# Designing an antibody Fv against a TusA family sulfurtransferase

The starting design is an antibody Fv, a pair of heavy and light variable domains, set against a largely helical face of a sulfurtransferase TusA family protein.

Target sequence: MDVEELKNLKPDLVVDARGQSCPGPMLEAKKALTKVPAGGILEVLSSDKGTRRDLPALCKKMGHEFLGYIEEGGYDRLFVRKKK

Starting design: VH: EVQLVESGGGLVKPGGSLRLSCAASGFTFSKYYMHWVRQTPEKRLEWVATISPFFDLEYFPDSVKGRFTISRDNAKNSLYLQMNSLRAEDTAVYYCARTAEWAGVYYYSAMGVWGQGTTVTVSS VL: DIVMTQTPLSLSVTPGQPASISCKSSQRLDDSNGNAYLNWYLQKPGQSPQLLIYYVSNRFSGVPDRFSGSGSGTDFTLKISRVEAEDVGVYYCMQVSPSSDTFGGGTKVEIK

Folding the sequences together gives this model.
Amino acid sequence: MDVEELKNLKPDLVVDARGQSCPGPMLEAKKALTKVPAGGILEVLSSDKGTRRDLPALCKKMGHEFLGYIEEGGYDRLFVRKKK
Amino acid sequence: EVQLVESGGGLVKPGGSLRLSCAASGFTFSKYYMHWVRQTPEKRLEWVATISPFFDLEYFPDSVKGRFTISRDNAKNSLYLQMNSLRAEDTAVYYCARTAEWAGVYYYSAMGVWGQGTTVTVSS
Amino acid sequence: DIVMTQTPLSLSVTPGQPASISCKSSQRLDDSNGNAYLNWYLQKPGQSPQLLIYYVSNRFSGVPDRFSGSGSGTDFTLKISRVEAEDVGVYYCMQVSPSSDTFGGGTKVEIK
Repeated sequence: MDVEELKNLKPDLVVDARGQSCPGPMLEAKKALTKVPAGGILEVLSSDKGTRRDLPALCKKMGHEFLGYIEEGGYDRLFVRKKK
Repeated sequence: EVQLVESGGGLVKPGGSLRLSCAASGFTFSKYYMHWVRQTPEKRLEWVATISPFFDLEYFPDSVKGRFTISRDNAKNSLYLQMNSLRAEDTAVYYCARTAEWAGVYYYSAMGVWGQGTTVTVSS
Repeated sequence: DIVMTQTPLSLSVTPGQPASISCKSSQRLDDSNGNAYLNWYLQKPGQSPQLLIYYVSNRFSGVPDRFSGSGSGTDFTLKISRVEAEDVGVYYCMQVSPSSDTFGGGTKVEIK
């Protein structure tokens, strides 16, 4: 998804993992996904640049969809769609 | 002393398969991103694969994606590269590499420890 | 997709003189904080590569302070303040991005 599409998403859950380093943001995302309804959107906030590579790969491994990220000042907003 | 030792290189025909191994010692293997990097006969360095210390997340360039797999066995302190559908352009010295810092300190990218390499030749 | 271009391809240096190696990327490597994941390696004759500089300017453990790195955006530089015989080899830059890791083509440093 492009940045404008991402900005218009309404997440079902937001996880603030800013200030955490690997594996922190990934563990928080995995835990939060158990609370997101099927088809729902998780937003992850991360200041760890490794999350840009690792979260998409984790989503693929878990069978979920990585939608993209938005770079903010000093952190990213990363978006995941939970599949069933 | 931190050490990485590659093995399993050899001569193989195009279309063939080969499995490389990397034995690690002197550090807590399970905490580190691990990599394979190859050096072509032209002396170019090419990143080949990365595996994360958590969730076994795997990363590959398009040139090997779908043909190579990477795995680790933390109980044996060992890293593996399975290479299938080998091509002449896969001919190289293959290095096992570890990041400079464990995953919690950094970003999987700076390769601070390298093995001696194992040679793979793909030729008819 | 990020191409790393190193110049010069080779460099012949009188011992004790400075050396400078350029690495240019096809895209910006800086994040919003001005940090770039740009590393430098040295491969001495007959040896495996060894890490010299990570994160643009940080010397890896055991690397002499005659080696320094600098740069931002698309332009990065490795400097050796006084070249010694043990510094002979091929120097490679490497970028790390979410999509891939790519190396420069190398710069061979020799003593004349």

Heavy CDR-H2 lies across target Pro23, Leu27, Ala57 and Leu58, while heavy Tyr33 and Tyr59 hydrogen-bond to target Asp54. The light chain meets target Lys49, Arg52, Arg53 and Glu71. Residues marked heavy or light belong to the binder, and numbering is sequential along each chain. All structures and outcomes here are computed, and none has been checked by experiment.

## Round 1: heavy G104L, light S100A

What do leucine in CDR-H3 and alanine in CDR-L3 do?

Prediction: The modelled interaction gets weaker. Heavy Gly104 originally hydrogen-bonds to target Ser21 through its backbone, and light Ser100 grazes target Arg53. The variant cannot be placed reliably and is dropped. Leucine may crowd the loop, but neither swap is tested alone.

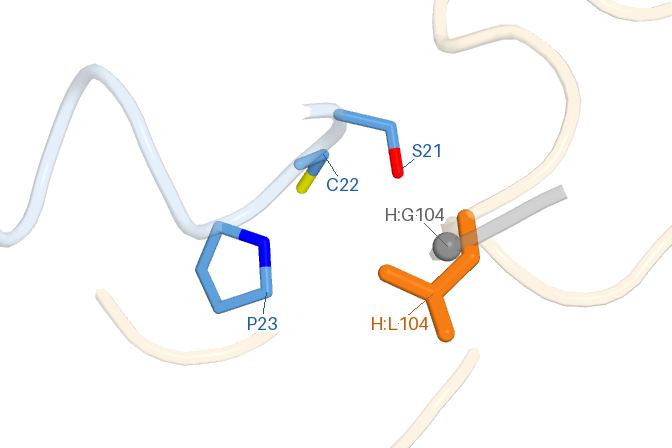
Heavy G104L beside target Ser21, Cys22 and Pro23, with the old side chain gray, the new one orange and target residues blue. In every panel, a dashed line is a polar contact in that particular model; the text follows the consensus of the predictions, so the two can differ.

## Round 2: heavy Y106F

Does removing this CDR-H3 hydroxyl matter?

Prediction: Expected affinity is about the same. Neither ring holds a steady contact with the target, and although a few contacts shift elsewhere, the starting design stays.

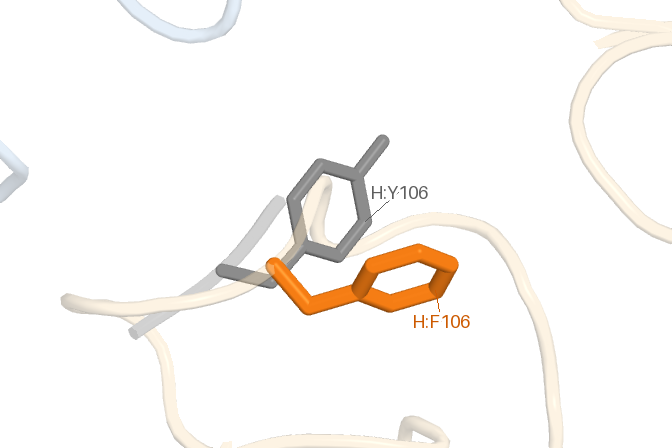
Heavy Y106F, with no target residue near enough to draw.

## Round 3: heavy Y59R

What happens when arginine replaces this CDR-H2 tyrosine?

Prediction: The swap is predicted to weaken binding and is discarded. Heavy Tyr59 rests against target Arg53, Asp54 and Ala57 and hydrogen-bonds to Asp54. The variant's pose is uncertain; arginine plausibly sacrifices ring packing and brings a like charge near target Arg53.

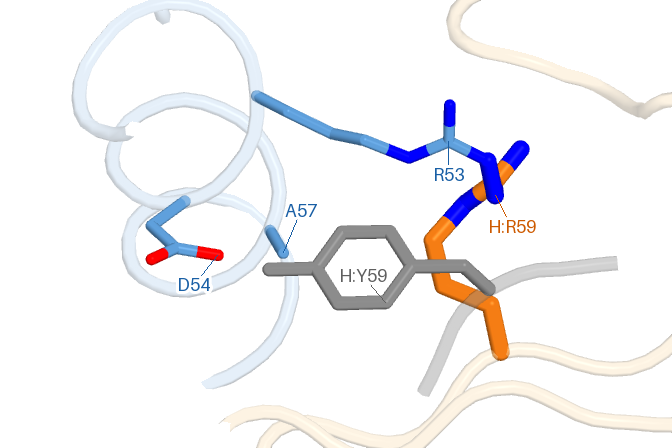
Heavy Y59R with target Arg53, Asp54 and Ala57.

## Round 4: heavy D56N, light S97G

How do a neutral amide in CDR-H2 and glycine in CDR-L3 fare?

Prediction: Modelled binding is essentially unchanged, and neither swap is kept. Backbone hydrogen bonds from heavy Asp56 to target Lys61 and from light Ser97 to target Arg53 fade to glancing contacts, suggesting that neither bond is essential.

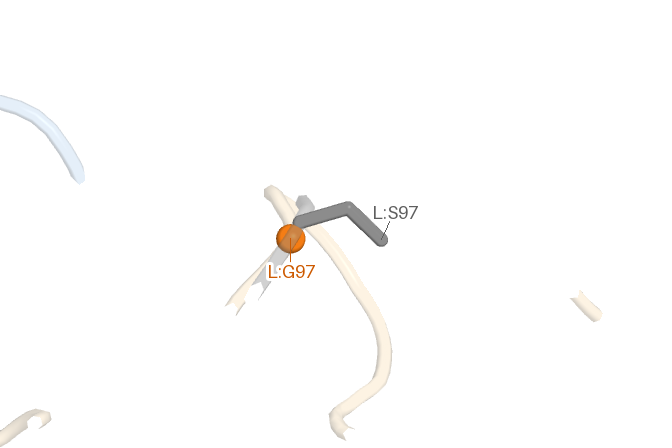
Light S97G, with the old binder laid onto the new pose and no target residue close enough to show.

## Round 5: heavy A103V, light Y37H

What follows from valine in CDR-H3 and histidine in CDR-L1?

Prediction: The pair is expected to reduce affinity and is set aside. Beforehand, heavy Ala103 brushes target Cys22 and light Tyr37 leans on target Lys49. No dependable pose emerges afterward, so the contacts cannot say which swap is responsible.

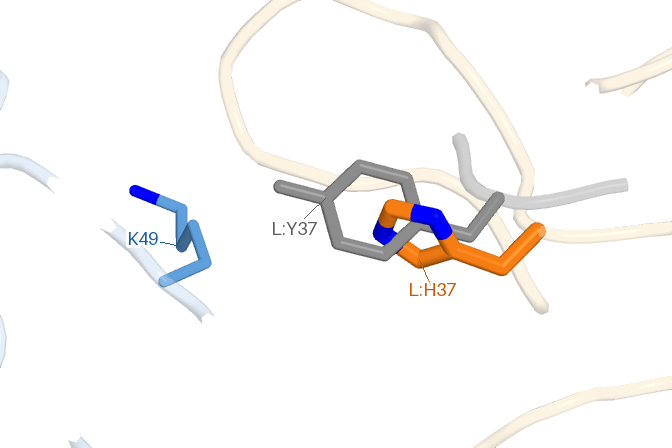
Light Y37H with target Lys49.

## Round 6: heavy F55R, heavy Y107F, light Y37N

What if aromatic residues change in CDR-H2, CDR-H3 and CDR-L1 together?

Prediction: The modelled interaction weakens, and the starting design stands. Heavy Phe55 originally sits against target Leu27, Lys30 and Leu58, light Tyr37 meets target Lys49, and heavy Tyr107 has no stable partner. Arginine probably suits that greasy, lysine-edged patch poorly, though simultaneous swaps and an unresolved pose leave the cause open.

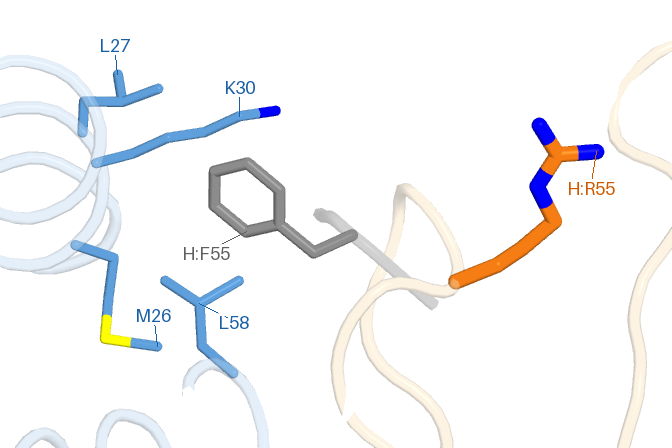
Heavy F55R laid onto the earlier design's pose, with target Met26, Leu27, Lys30 and Leu58.

## Round 7: heavy L57M, heavy Y59I

How does CDR-H2 respond to methionine and isoleucine?

Prediction: Weaker binding is predicted, so both are dropped. Heavy Leu57 fits against target Asp54, Ala57 and Leu58, alongside heavy Tyr59. The variant finds no convincing placement. Isoleucine cannot supply tyrosine's hydrogen bond to target Asp54, which may contribute.

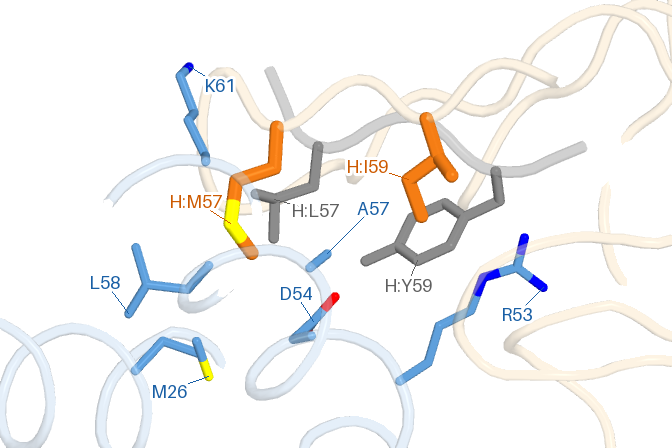
Heavy L57M and Y59I with target Met26, Arg53, Asp54, Ala57, Leu58 and Lys61.

## Round 8: heavy D56I

What does a branched hydrophobic residue do at this CDR-H2 position?

Prediction: It is expected to reduce affinity and is not kept. Heavy Asp56 bonds through its backbone to target Lys61, while the variant's contacts are uncertain. Since asparagine is tolerated in round 4, the loop may need a small polar residue more than a charge.

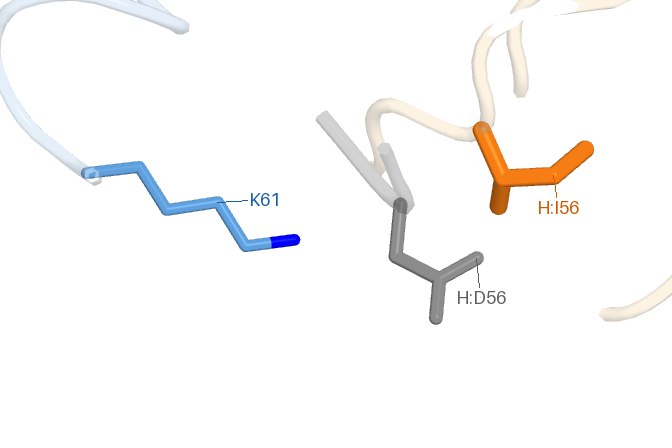
Heavy D56I with target Lys61.

## Round 9: heavy Y33V

What comes of shrinking this CDR-H1 tyrosine to valine?

Prediction: Binding is predicted to weaken, so tyrosine stays. Its ring covers target Cys22 and it hydrogen-bonds to target Asp54. Valine lacks both the reach and the hydroxyl, a likely reason the variant has no trustworthy pose.

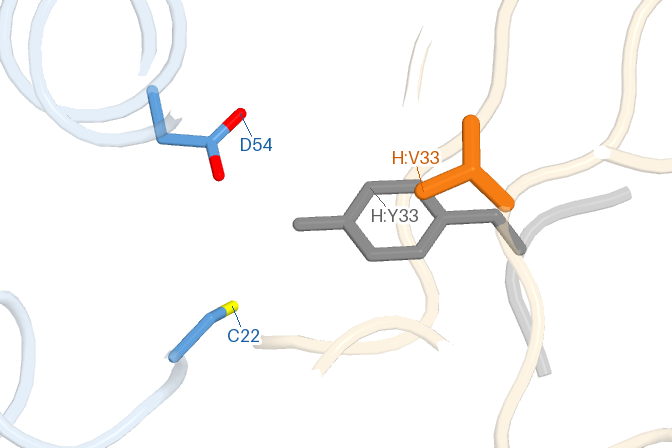
Heavy Y33V with target Cys22 and Asp54.

## Round 10: heavy S109D, light V56A

How do aspartate in CDR-H3 and alanine in CDR-L2 affect the interface?

Prediction: The modelled interaction gets stronger, making this the best design so far. Where heavy Ser109 has no lasting contact, Asp109 forms a salt bridge with target Arg53. Light position 56 has no steady partner either way. The charge pair is therefore the likelier cause, although it is not isolated and packing also shifts in CDR-H1 and CDR-H2.

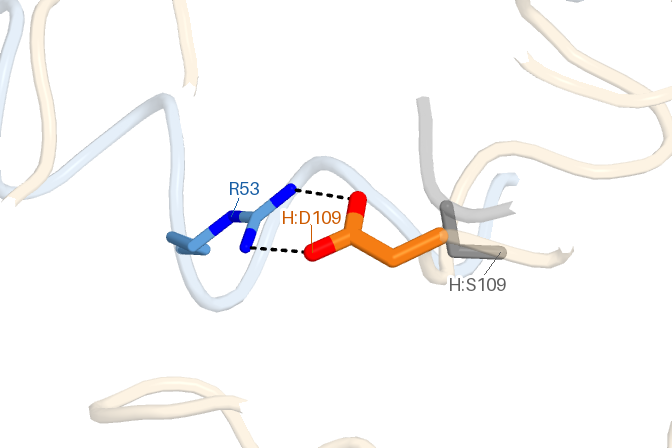
Heavy S109D with target Arg53.

## Round 11: heavy F55Y, heavy A103W, light N35W

What do tyrosine in CDR-H2 and tryptophans in CDR-H3 and CDR-L1 bring?

Prediction: Expected affinity falls below the best design so far, and none is retained. Heavy Tyr55 keeps much of phenylalanine's packing, trading target Met26 for Lys30. Heavy Trp103 loses alanine's contact with target Cys22, and light Trp35 loses asparagine's faint touch on target Lys49. The added bulk apparently finds nothing to grip.

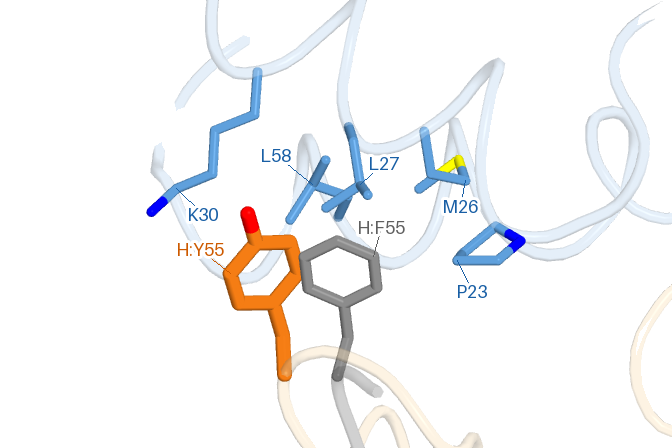
Heavy F55Y with target Pro23, Met26, Leu27, Lys30 and Leu58.

## Round 12: heavy F55I, heavy L57V, heavy Y59W

What if these CDR-H2 side chains change shape but stay hydrophobic?

Prediction: The modelled interaction gets far weaker, and the swaps are discarded. The original residues cover target Met26, Leu27, Arg53, Asp54, Ala57 and Leu58; the variant cannot be positioned with confidence. Shape seems to matter beyond hydrophobicity, though each swap's share is unknown.

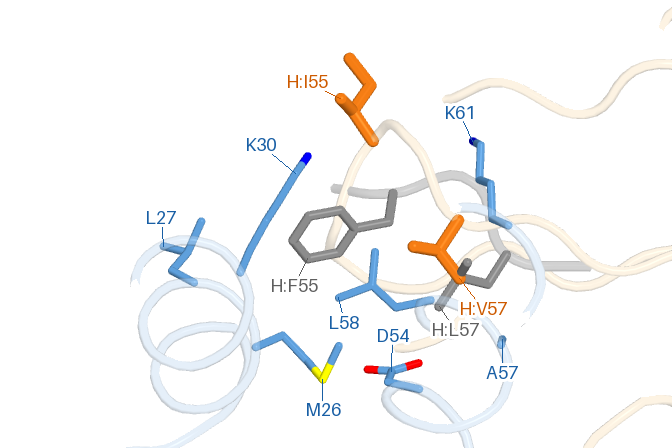
Heavy F55I and L57V with target Met26, Leu27, Lys30, Asp54, Ala57, Leu58 and Lys61.

## Round 13: heavy V105R, heavy Y106F, light Y37D

How do arginine and phenylalanine in CDR-H3 combine with aspartate in CDR-L1?

Prediction: Together they are expected to enhance affinity, and all carry forward. Heavy Arg105 just reaches target Ser21, where valine has no steady contact, and heavy position 106 remains unengaged. Light Asp37 gives up tyrosine's packing on target Lys49. An acid may suit the nearby target Lys49 and Arg52, but direct contacts do not explain the gain.

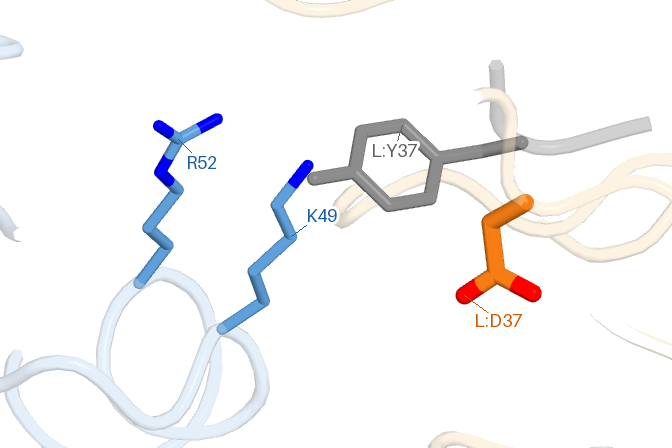
Light Y37D with target Lys49 and Arg52.

## Round 14: light D37Y, light S99D

What happens with tyrosine back in CDR-L1 and aspartate in CDR-L3?

Prediction: The pair is predicted to weaken binding and is dropped. Light Tyr37 only skims target Lys49 and Arg52, light position 99 stays unengaged, and heavy Tyr33 loses its packing on target Cys22. This fits a preference for light Asp37, despite its lack of steady contacts, without proving it.

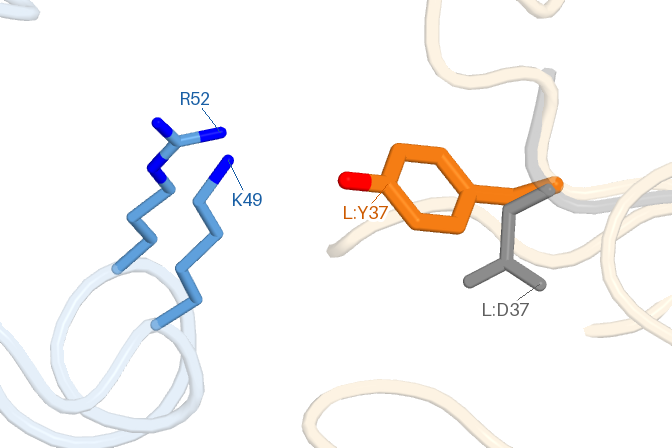
Light D37Y with target Lys49 and Arg52, the old binder laid onto the new pose.

## Round 15: heavy F106Y, heavy D109Y

What do tyrosines at these CDR-H3 positions do?

Prediction: Lower affinity is expected, so the best design so far stands. Heavy Tyr109 lies against target Arg53 in place of the salt bridge, even as light Asp101 gains one there. Heavy Tyr106 newly grazes target Asp48. Given the neutral round 2, losing heavy Asp109 is the likelier cause.

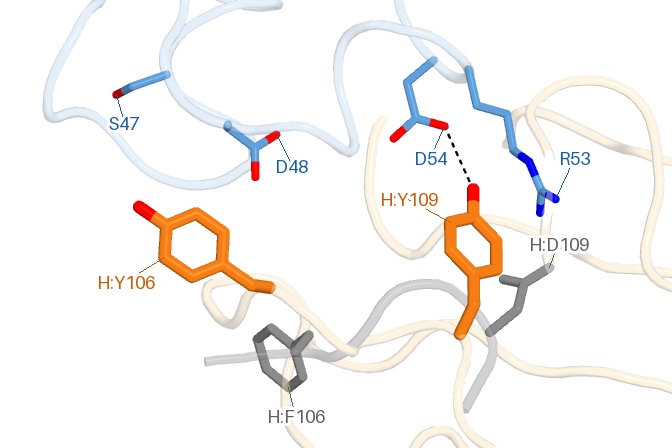
Heavy F106Y and D109Y with target Ser47, Asp48, Arg53 and Asp54, the old binder laid onto the new pose.

## Round 16: heavy F54V

What comes of shrinking this CDR-H2 phenylalanine to valine?

Prediction: The swap is predicted to strengthen binding and is kept. Valine retains the contact with target Pro23 and adds Leu27. Heavy Phe55 regains target Lys30, and heavy Gly104 forms a backbone hydrogen bond with target Lys49, while light Ser32 loses its backbone bond to target Glu71. The smaller side chain may let the heavy loops settle more snugly.

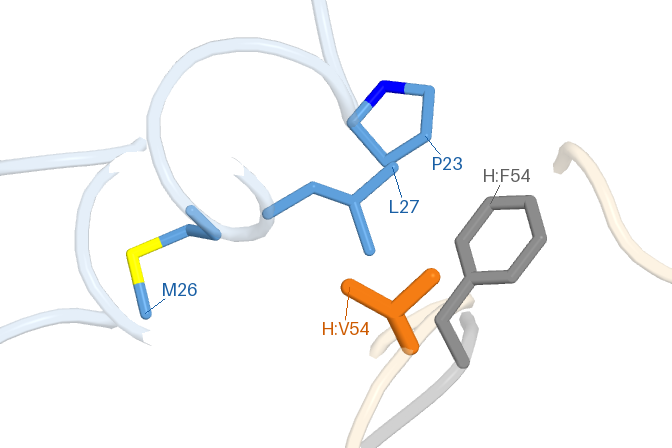
Heavy F54V with target Pro23, Met26 and Leu27.

## The resulting design

The best design overall carries heavy F54V, V105R, Y106F and S109D with light Y37D and V56A. Its modelled interaction is far stronger than the starting design's, and its predicted interface is moderately confident.

Final design: VH: EVQLVESGGGLVKPGGSLRLSCAASGFTFSKYYMHWVRQTPEKRLEWVATISPVFDLEYFPDSVKGRFTISRDNAKNSLYLQMNSLRAEDTAVYYCARTAEWAGRFYYDAMGVWGQGTTVTVSS VL: DIVMTQTPLSLSVTPGQPASISCKSSQRLDDSNGNADLNWYLQKPGQSPQLLIYYASNRFSGVPDRFSGSGSGTDFTLKISRVEAEDVGVYYCMQVSPSSDTFGGGTKVEIK

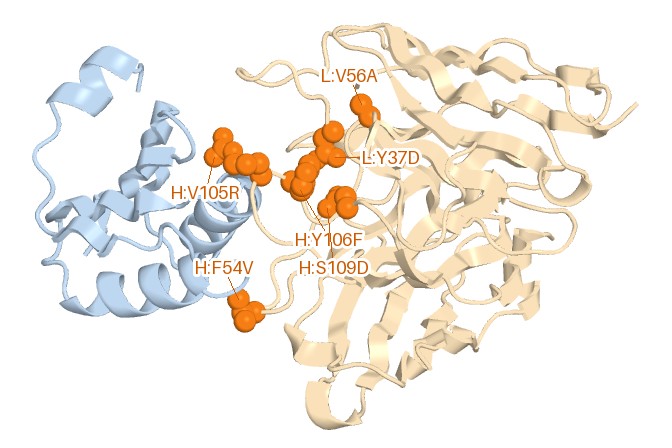
The final complex, with the target pale blue, the binder pale orange and side chains that differ from the start as orange spheres.

## What this target wants from a binder

The predictions favor a closely fitted hydrophobic CDR-H2 over target Pro23, Met26, Leu27, Ala57 and Leu58, with compact heavy Val54 beside Phe55 and Leu57. They also favor tyrosines at heavy positions 33 and 59, which combine ring packing with hydrogen bonds to target Asp54.

Around the target's basic patch, acids appear to be preferred. Heavy Asp109 pairs with target Arg53 and light Asp31 with target Lys49, while the case for light Asp37 is indirect. Heavy Gly104, Tyr107 and Tyr108 line the target stretch from Asp48 to Gly50, and light Ser32 hydrogen-bonds to target Glu71.

Single swaps argue against heavy Val33, Ile56 and Arg59. More tentatively, combined swaps disfavor a positive charge at heavy position 55, extra bulk at heavy positions 103 and 104, and reshaping several CDR-H2 packing residues at once.